# Shaping a nanobody against a dehydrogenase catalytic domain

The surface this nanobody covers combines helical stretches with loops bearing a tryptophan, a proline and several positively charged side chains. It belongs to the catalytic domain of a D-isomer specific 2-hydroxyacid dehydrogenase from Thiohalomonas denitrificans. All structures and outcomes described here are a model's predictions, plausible but untested by experiment.

Target: MAMNVMVVDAGYLAGEADFPALEADRFGWSQYGETPVAEVPERCWRSHIVVTAATPLDAATLDALPKLKMVAVAGGECAHIDIEAAQSRGVAVCHVPETHPHKPADAERICHETVANINAFLRGEERNRVC

Starting nanobody: QVQLVESGGGLVQPGGRLRLSCAASGFTTNNFVMQWYRQSPGTERELVAAILWSRGFTDYGDSVKGRFTISRDNAKTTVYLEMNSLKPEDTATYYCSAFVRNRDYWGRGTQVTVSS

Co-folded model of the target and the binder:
Amino acid sequence: MAMNVMVVDAGYLAGEADFPALEADRFGWSQYGETPVAEVPERCWRSHIVVTAATPLDAATLDALPKLKMVAVAGGECAHIDIEAAQSRGVAVCHVPETHPHKPADAERICHETVANINAFLRGEERNRVC
Amino acid sequence: QVQLVESGGGLVQPGGRLRLSCAASGFTTNNFVMQWYRQSPGTERELVAAILWSRGFTDYGDSVKGRFTISRDNAKTTVYLEMNSLKPEDTATYYCSAFVRNRDYWGRGTQVTVSS
Repeated sequence: MAMNVMVVDAGYLAGEADFPALEADRFGWSQYGETPVAEVPERCWRSHIVVTAATPLDAATLDALPKLKMVAVAGGECAHIDIEAAQSRGVAVCHVPETHPHKPADAERICHETVANINAFLRGEERNRVC
Repeated sequence: QVQLVESGGGLVQPGGRLRLSCAASGFTTNNFVMQWYRQSPGTERELVAAILWSRGFTDYGDSVKGRFTISRDNAKTTVYLEMNSLKPEDTATYYCSAFVRNRDYWGRGTQVTVSS
């Protein structure tokens, strides 16, 4: 089964950068420039992996994402993610330490490391885990 | 235990319509997806339609989009598939499926045959 990745707020990255392709043979990749919190369930209810730079994922939102396996934070700070709610639901959370999406110079590293974290997750490996 | 029972299949002429039902029970959470899959002999099972139980969001396979509608009745814990403008290539066994707590559950299936 192919994993579906949804980037909810790619426009939050201040620099010009693209996410590299995943190493998996088959996957789905969709992105939005921004996603209001109330629209996250409608956009992500089929997603296995959600990438977020700043869009909150609270317990109520996570309860509307039954297929979610992983949150990939596009940056170092995870305050917008309810980590305990994710952990109790078996959802992995990864980040990119010492980066800031609002800094243009970090954008390329954030995109590369986010994909590296996703690739590791798909291989069953832990990389840059917060939980 | 989660149990899914499909009904409503049958023989119909091209251009006709059918409504399938899936009576579901045994859920301990509202955080689940109900799905219709179909399979013809010698082919892989394909997704037809899906609905998020908690919010009612829907999605469809490309081959049925615009012709089929998935819906739910919360009080009866029942999912429906309204099939319009049926074509011979819609002939298949249709399966109700639930995805909950990282597991798939399946009904026994109901046969739909579209033939002149």

Residues are numbered sequentially along each chain, not by an antibody scheme. Each candidate is made from and compared with the parent, the best design so far.

## V33E

The binder's Val33, in CDR1, rests on the target's Trp45 and Pro66. What does V33E do?

Predicted binding is about the same, so the parent stays. Glu33 still touches Trp45 and forms salt bridges with the target's Arg46 and Lys67. These gains may be offset by losing the Pro66 contact and the hydrogen bond from the binder's Gln35 to Lys67.

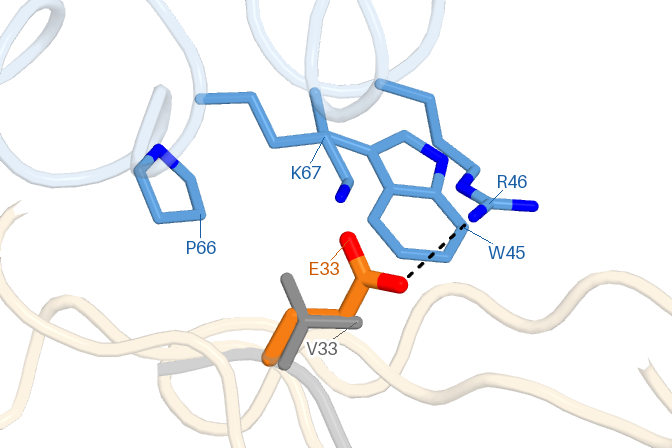
V33E beside the target's Trp45, Arg46, Pro66 and Lys67, with the old side chain gray, the new one orange and target residues blue. The close-ups each come from a single predicted structure, whose polar contacts are dashed; some don't hold up in repeat predictions, and the text doesn't count them.

## N31R, V33F, Q35W and A50F

The binder's Asn31 and Gln35 hydrogen-bond to the target's Asp63 backbone and Lys67, respectively, while its Val33 and Ala50 meet Trp45. What if all four grow?

The candidate is predicted to bind much more weakly, with no reliable placement on the target. Crowding is plausible, but no single change can be blamed.

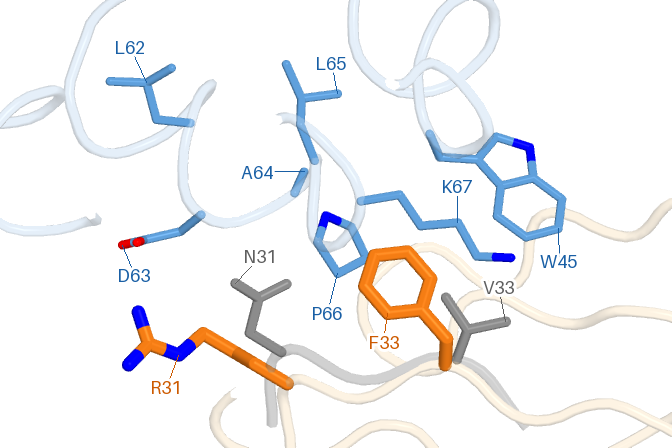
N31R and V33F, overlaid on the parent's pose near the target's Trp45, Asp63 and Pro66.

## A50L, F57W, D59L and F99L

The binder's Ala50, Phe57 and Asp59 line the target's Trp45, Asp59 also pairs with Arg46, and Phe99 in CDR3 lies against Lys67. How does an all-hydrophobic set of replacements fare?

Much weaker binding is predicted, and the model cannot settle on a complex. Leu59 cannot form a salt bridge, and the added bulk may obstruct Trp45.

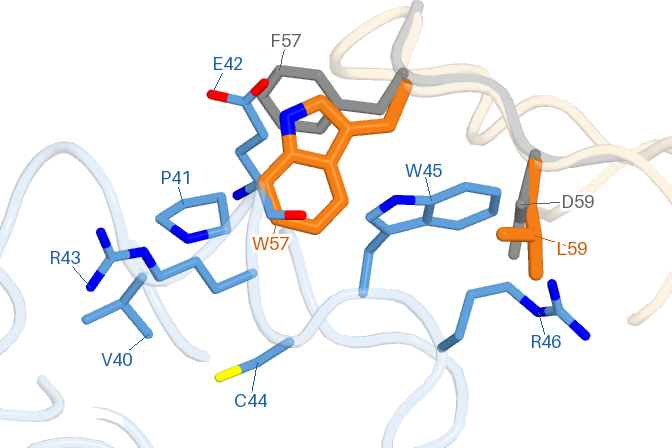
F57W and D59L, superimposed on the parent's pose by the target's Pro41, Trp45 and Arg46.

## N31Y, R55W, D59V and F99V

The binder's Asn31, Arg55, Asp59 and Phe99 reach the target's Asp63, Pro41, Arg46 and Lys67, respectively. What follows from changing them together?

This candidate is expected to bind far more weakly. Its position is uncertain, so contacts cannot show which change matters.

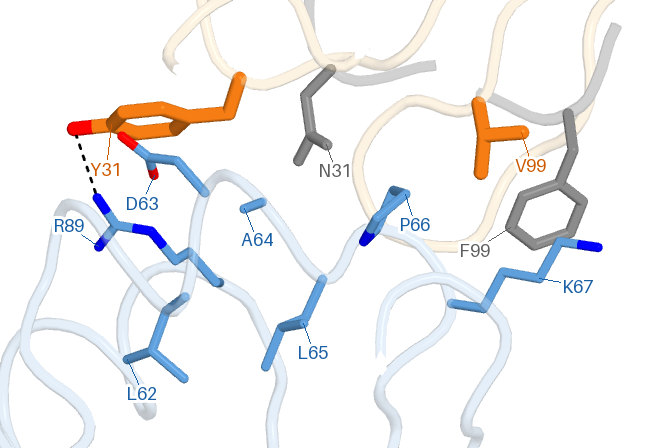
N31Y and F99V near the target's Asp63, Pro66 and Lys67.

## N31G, A50Q, I51L and L52F

In CDR2, Ala50 touches the target's Trp45, Ile51 grazes it, and Leu52 sits against Trp45, Ala64 and Pro66. What if these change along with Asn31, which contacts Asp63?

Predicted binding becomes much weaker, and no dependable arrangement emerges. Glycine removes a contacting side chain, while Gln50 and Phe52 may need more room than exists.

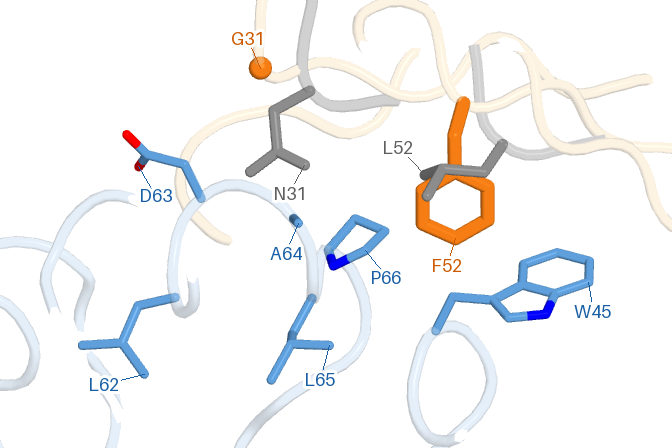
L52F and N31G near the target's Trp45, Asp63, Ala64 and Pro66.

## A50L

The binder's Ala50 presents only a methyl group to the target's Trp45. What does leucine alone do here?

It is predicted to bind much more weakly, with no trustworthy binding mode. The space beside the tryptophan is probably too tight, which could also explain the earlier candidates that enlarged this residue.

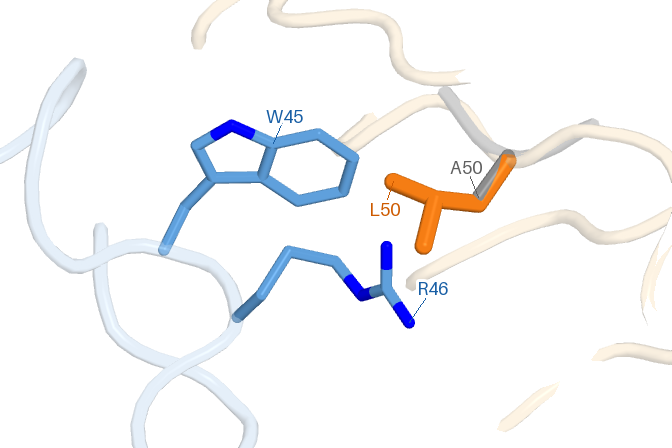
A50L, placed on the parent's pose beside the target's Trp45 and Arg46.

## F32V

Phe32 in CDR1 makes no lasting contact with the target. Does F32V matter?

The prediction is essentially unchanged, and the parent is kept. Val32 also stays clear of the target. The binder's Val33 picks up the target's Lys67 while Asn31 stops packing against Asp63, perhaps an even trade.

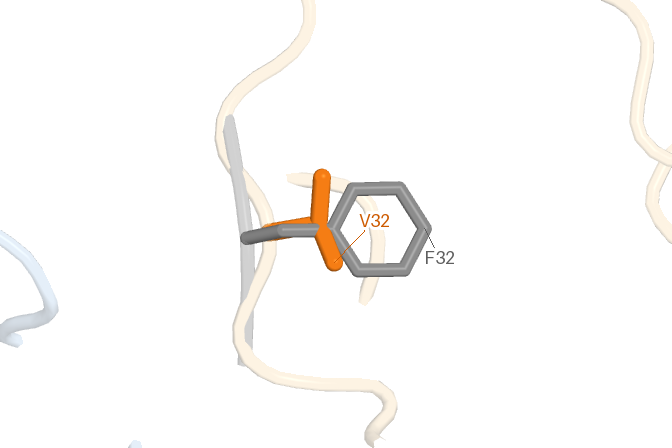
F32V, with no target residue close enough to be drawn.

## A50V

Valine is shorter than leucine. How does it fare in place of the binder's Ala50, against the target's Trp45?

Binding is again predicted to be far weaker, without a convincing complex. Even this modest, branched enlargement seems to exceed the available space.

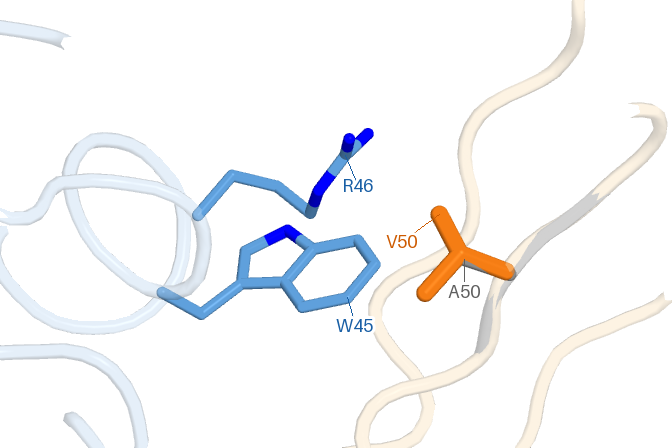
A50V, overlaid on the parent's pose by the target's Trp45 and Arg46.

## V33F, L52T, F57Y and F99L

The binder's Val33, Leu52 and Phe57 surround the target's Trp45, and Phe99 meets Lys67. What comes of reshaping all four?

The model predicts much weaker binding and cannot place the nanobody with confidence. The fit around Trp45 may be disrupted, though the individual effects are inseparable.

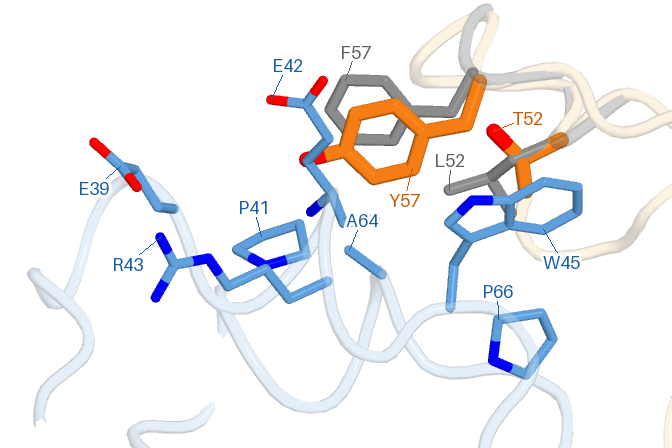
F57Y and L52T, set on the parent's pose near the target's Pro41, Glu42, Trp45 and Ala64.

## T58L

Thr58 in CDR2 only brushes the target's Trp45. What does T58L bring?

The candidate is predicted to bind more weakly. Leu58 is just as marginal a contact. The binder's Asp59 gains packing against the target's Arg46 and Asn31 loses Pro66, but these shifts offer no clear explanation.

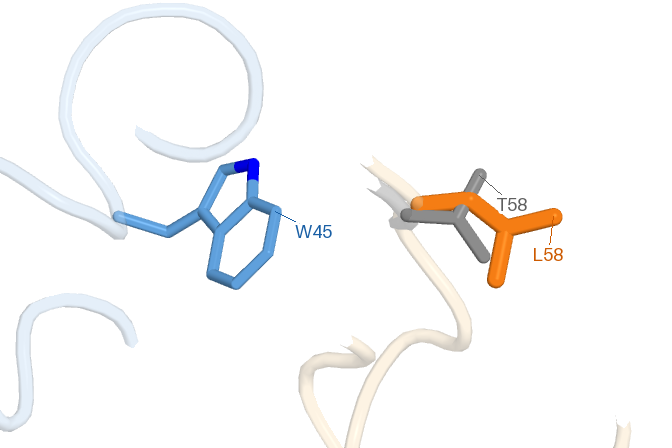
T58L near the target's Trp45.

## S54N

Ser54 in CDR2 just reaches the target's Ala64. What happens with asparagine there?

Weaker binding is predicted. Asn54 skims the target's Asp63 instead, and the nanobody shifts, suggesting that a peripheral residue can influence how the whole binder sits.

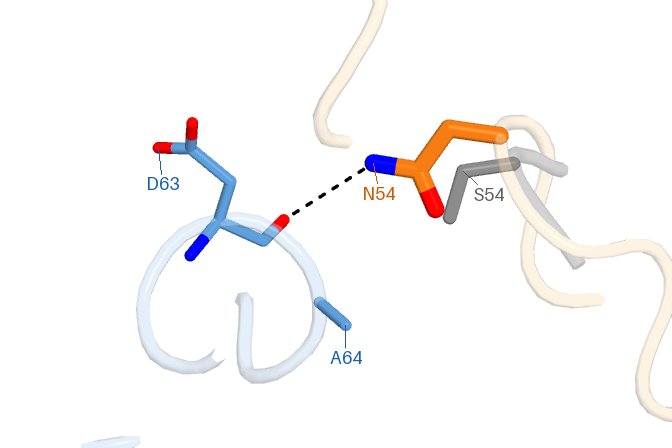
S54N near the target's Asp63 and Ala64.

## N31D, L52P, F57M and D59G

The binder's Asn31 contacts the target's Asp63, while Leu52, Phe57 and Asp59 all touch Trp45. How does this set of changes compare?

It is expected to bind much more weakly, and its placement is unresolved. Asp31 could repel Asp63, and proline and glycine could distort CDR2.

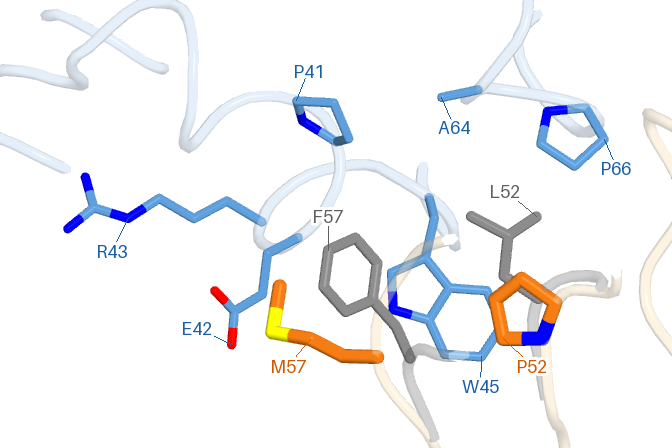
F57M and L52P, superimposed on the parent's pose near the target's Pro41, Trp45 and Pro66.

## L52Q

The binder's Leu52 packs against the target's Trp45, Ala64 and Pro66. What does a polar side chain of similar size do?

This candidate is predicted to bind more tightly and becomes the parent. Gln52 keeps the Trp45 and Pro66 contacts and hydrogen-bonds to the Ala64 backbone. Its amide likely satisfies a polar group that leucine could only cover.

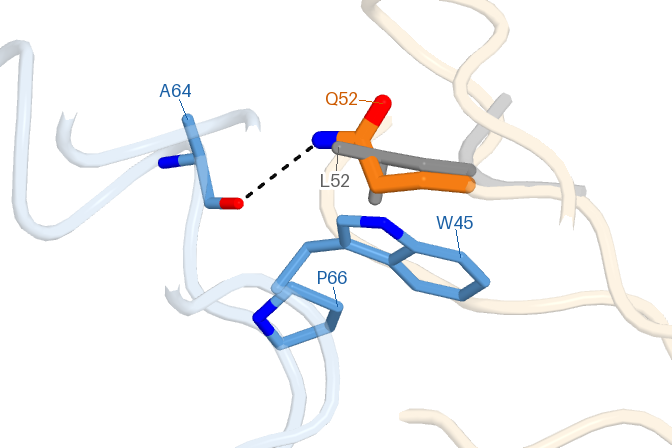
L52Q among the target's Trp45, Ala64 and Pro66.

## N31Y

The binder's Asn31 lies against the target's Asp63 and Pro66, hydrogen-bonding to the Asp63 backbone. What does tyrosine do in the Gln52 parent?

Predicted binding is far weaker, with no credible docking position. The ring probably cannot reproduce asparagine's compact, polar fit.

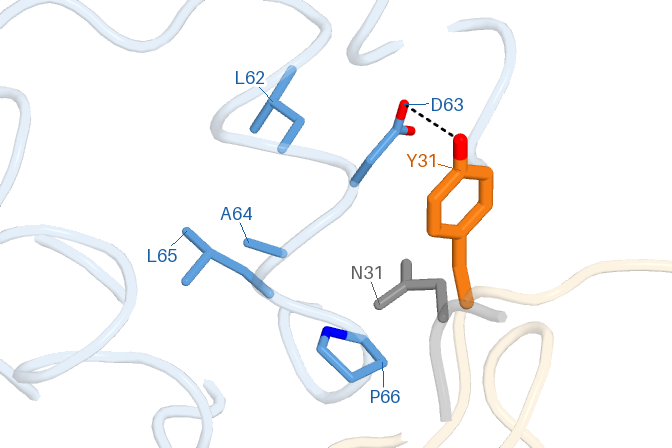
N31Y near the target's Asp63, Ala64 and Pro66.

## F32Y, I51E, S54G and R55K

The binder's Phe32, Ile51 and Ser54 lightly touch the target's Pro66, Trp45 and Ala64, respectively, and Arg55 leans on Pro41. What if all four change?

The candidate is predicted to bind much more weakly, and no firm pose is found. Position 51 usually faces a nanobody's core, so a charge there might unsettle CDR2.

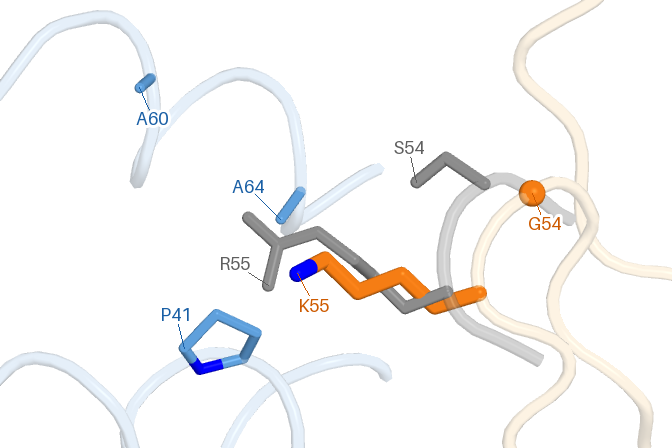
R55K and S54G near the target's Pro41 and Ala64.

## Q52L, R55L, F57L and N102R

The binder's Gln52 hydrogen-bonds to the target's Ala64, Arg55 and Phe57 cover Pro41, and Asn102 hydrogen-bonds to Lys69. What do three leucines and an arginine do?

Much weaker binding is predicted. The leucines keep packing, but the Ala64 hydrogen bond disappears. Arg102 hydrogen-bonds to the target's Gly90 backbone while bringing positive charge close to Lys69. Both the lost bond and the repulsion probably contribute.

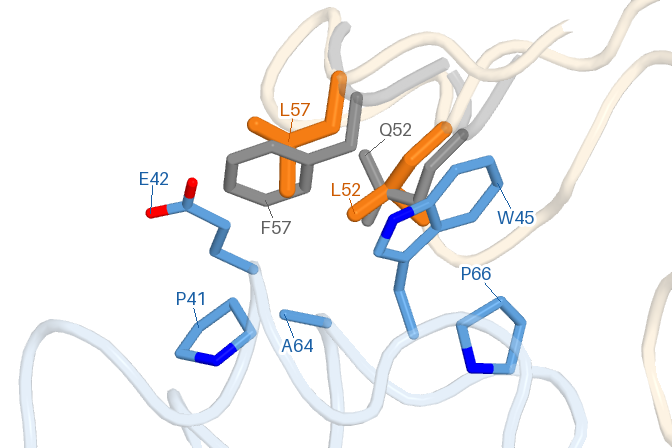
F57L and Q52L near the target's Pro41, Glu42, Trp45, Ala64 and Pro66.

## V33E, R55L, D59S and R101G

In the parent, Val33 touches the target's Trp45, Pro66 and Lys67, Arg55 meets Pro41, Asp59 pairs with Arg46, and Arg101 has no stable contact. How does this combination fare?

It is predicted to bind more tightly and is carried forward. Glu33 forms salt bridges with Arg46 and Lys67, Leu55 rests on Pro41, and Ser59 keeps the Trp45 contact. Gly101 stays off the target, and the binder's Gln52 loses Pro66.

V33E alone made little difference earlier, so context seems important. Removing Asp59 may leave Arg46 to Glu33, and shedding two arginines may suit this positive patch, but no change can be credited separately.

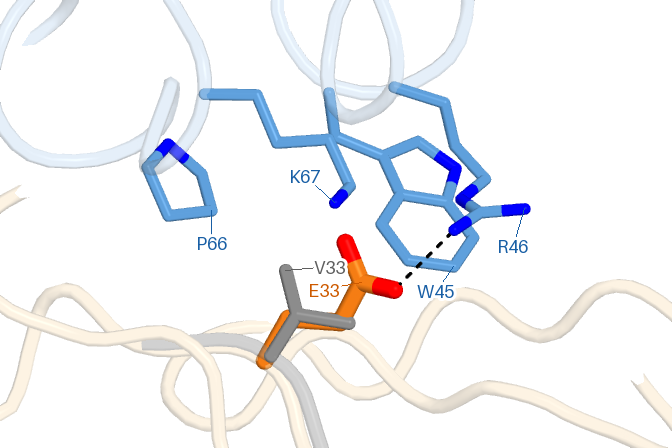
V33E beside the target's Trp45, Arg46, Pro66 and Lys67.

## The resulting design

The best design carries V33E, L52Q, R55L, D59S and R101G. It is predicted to bind much more tightly than the starting nanobody, with moderate confidence in the modelled interface.

Final nanobody: QVQLVESGGGLVQPGGRLRLSCAASGFTTNNFEMQWYRQSPGTERELVAAIQWSLGFTSYGDSVKGRFTISRDNAKTTVYLEMNSLKPEDTATYYCSAFVGNRDYWGRGTQVTVSS

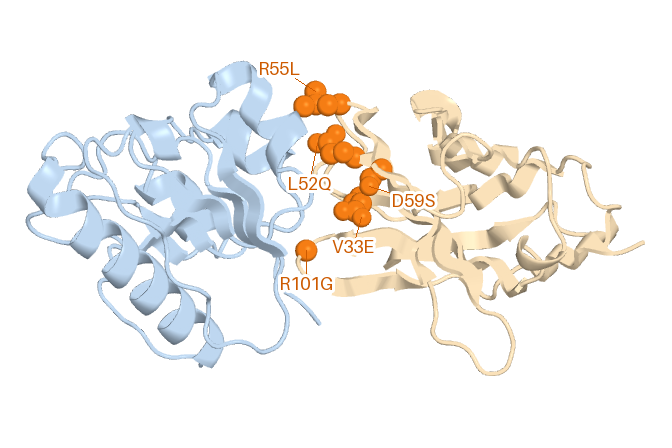
The whole final complex, with the target pale blue, the binder pale orange and side chains that differ from the start as orange spheres.

## What does this target want from a binder?

The predictions favor a close fit around the target's Trp45, supplied by binder positions 33, 50, 52, 57 and 59. Position 50 is best left as alanine, and glutamine at 52 adds a hydrogen bond to the Ala64 backbone. The binder's Phe57 and Leu55 cover Pro41 with nonpolar surface.

For the target's Arg46 and Lys67, the favored arrangement has glutamate at binder position 33, in a design that also has serine at 59. The binder keeps a compact Asn31 against Asp63 and Pro66, Phe99 against Pro66 and Lys67, and a neutral Asn102 hydrogen-bonded to Lys69.

The predictions argue against extra bulk at 50, tyrosine at 31, asparagine at 54, leucine at 58 and, less certainly, positive charge near the target's Lys69.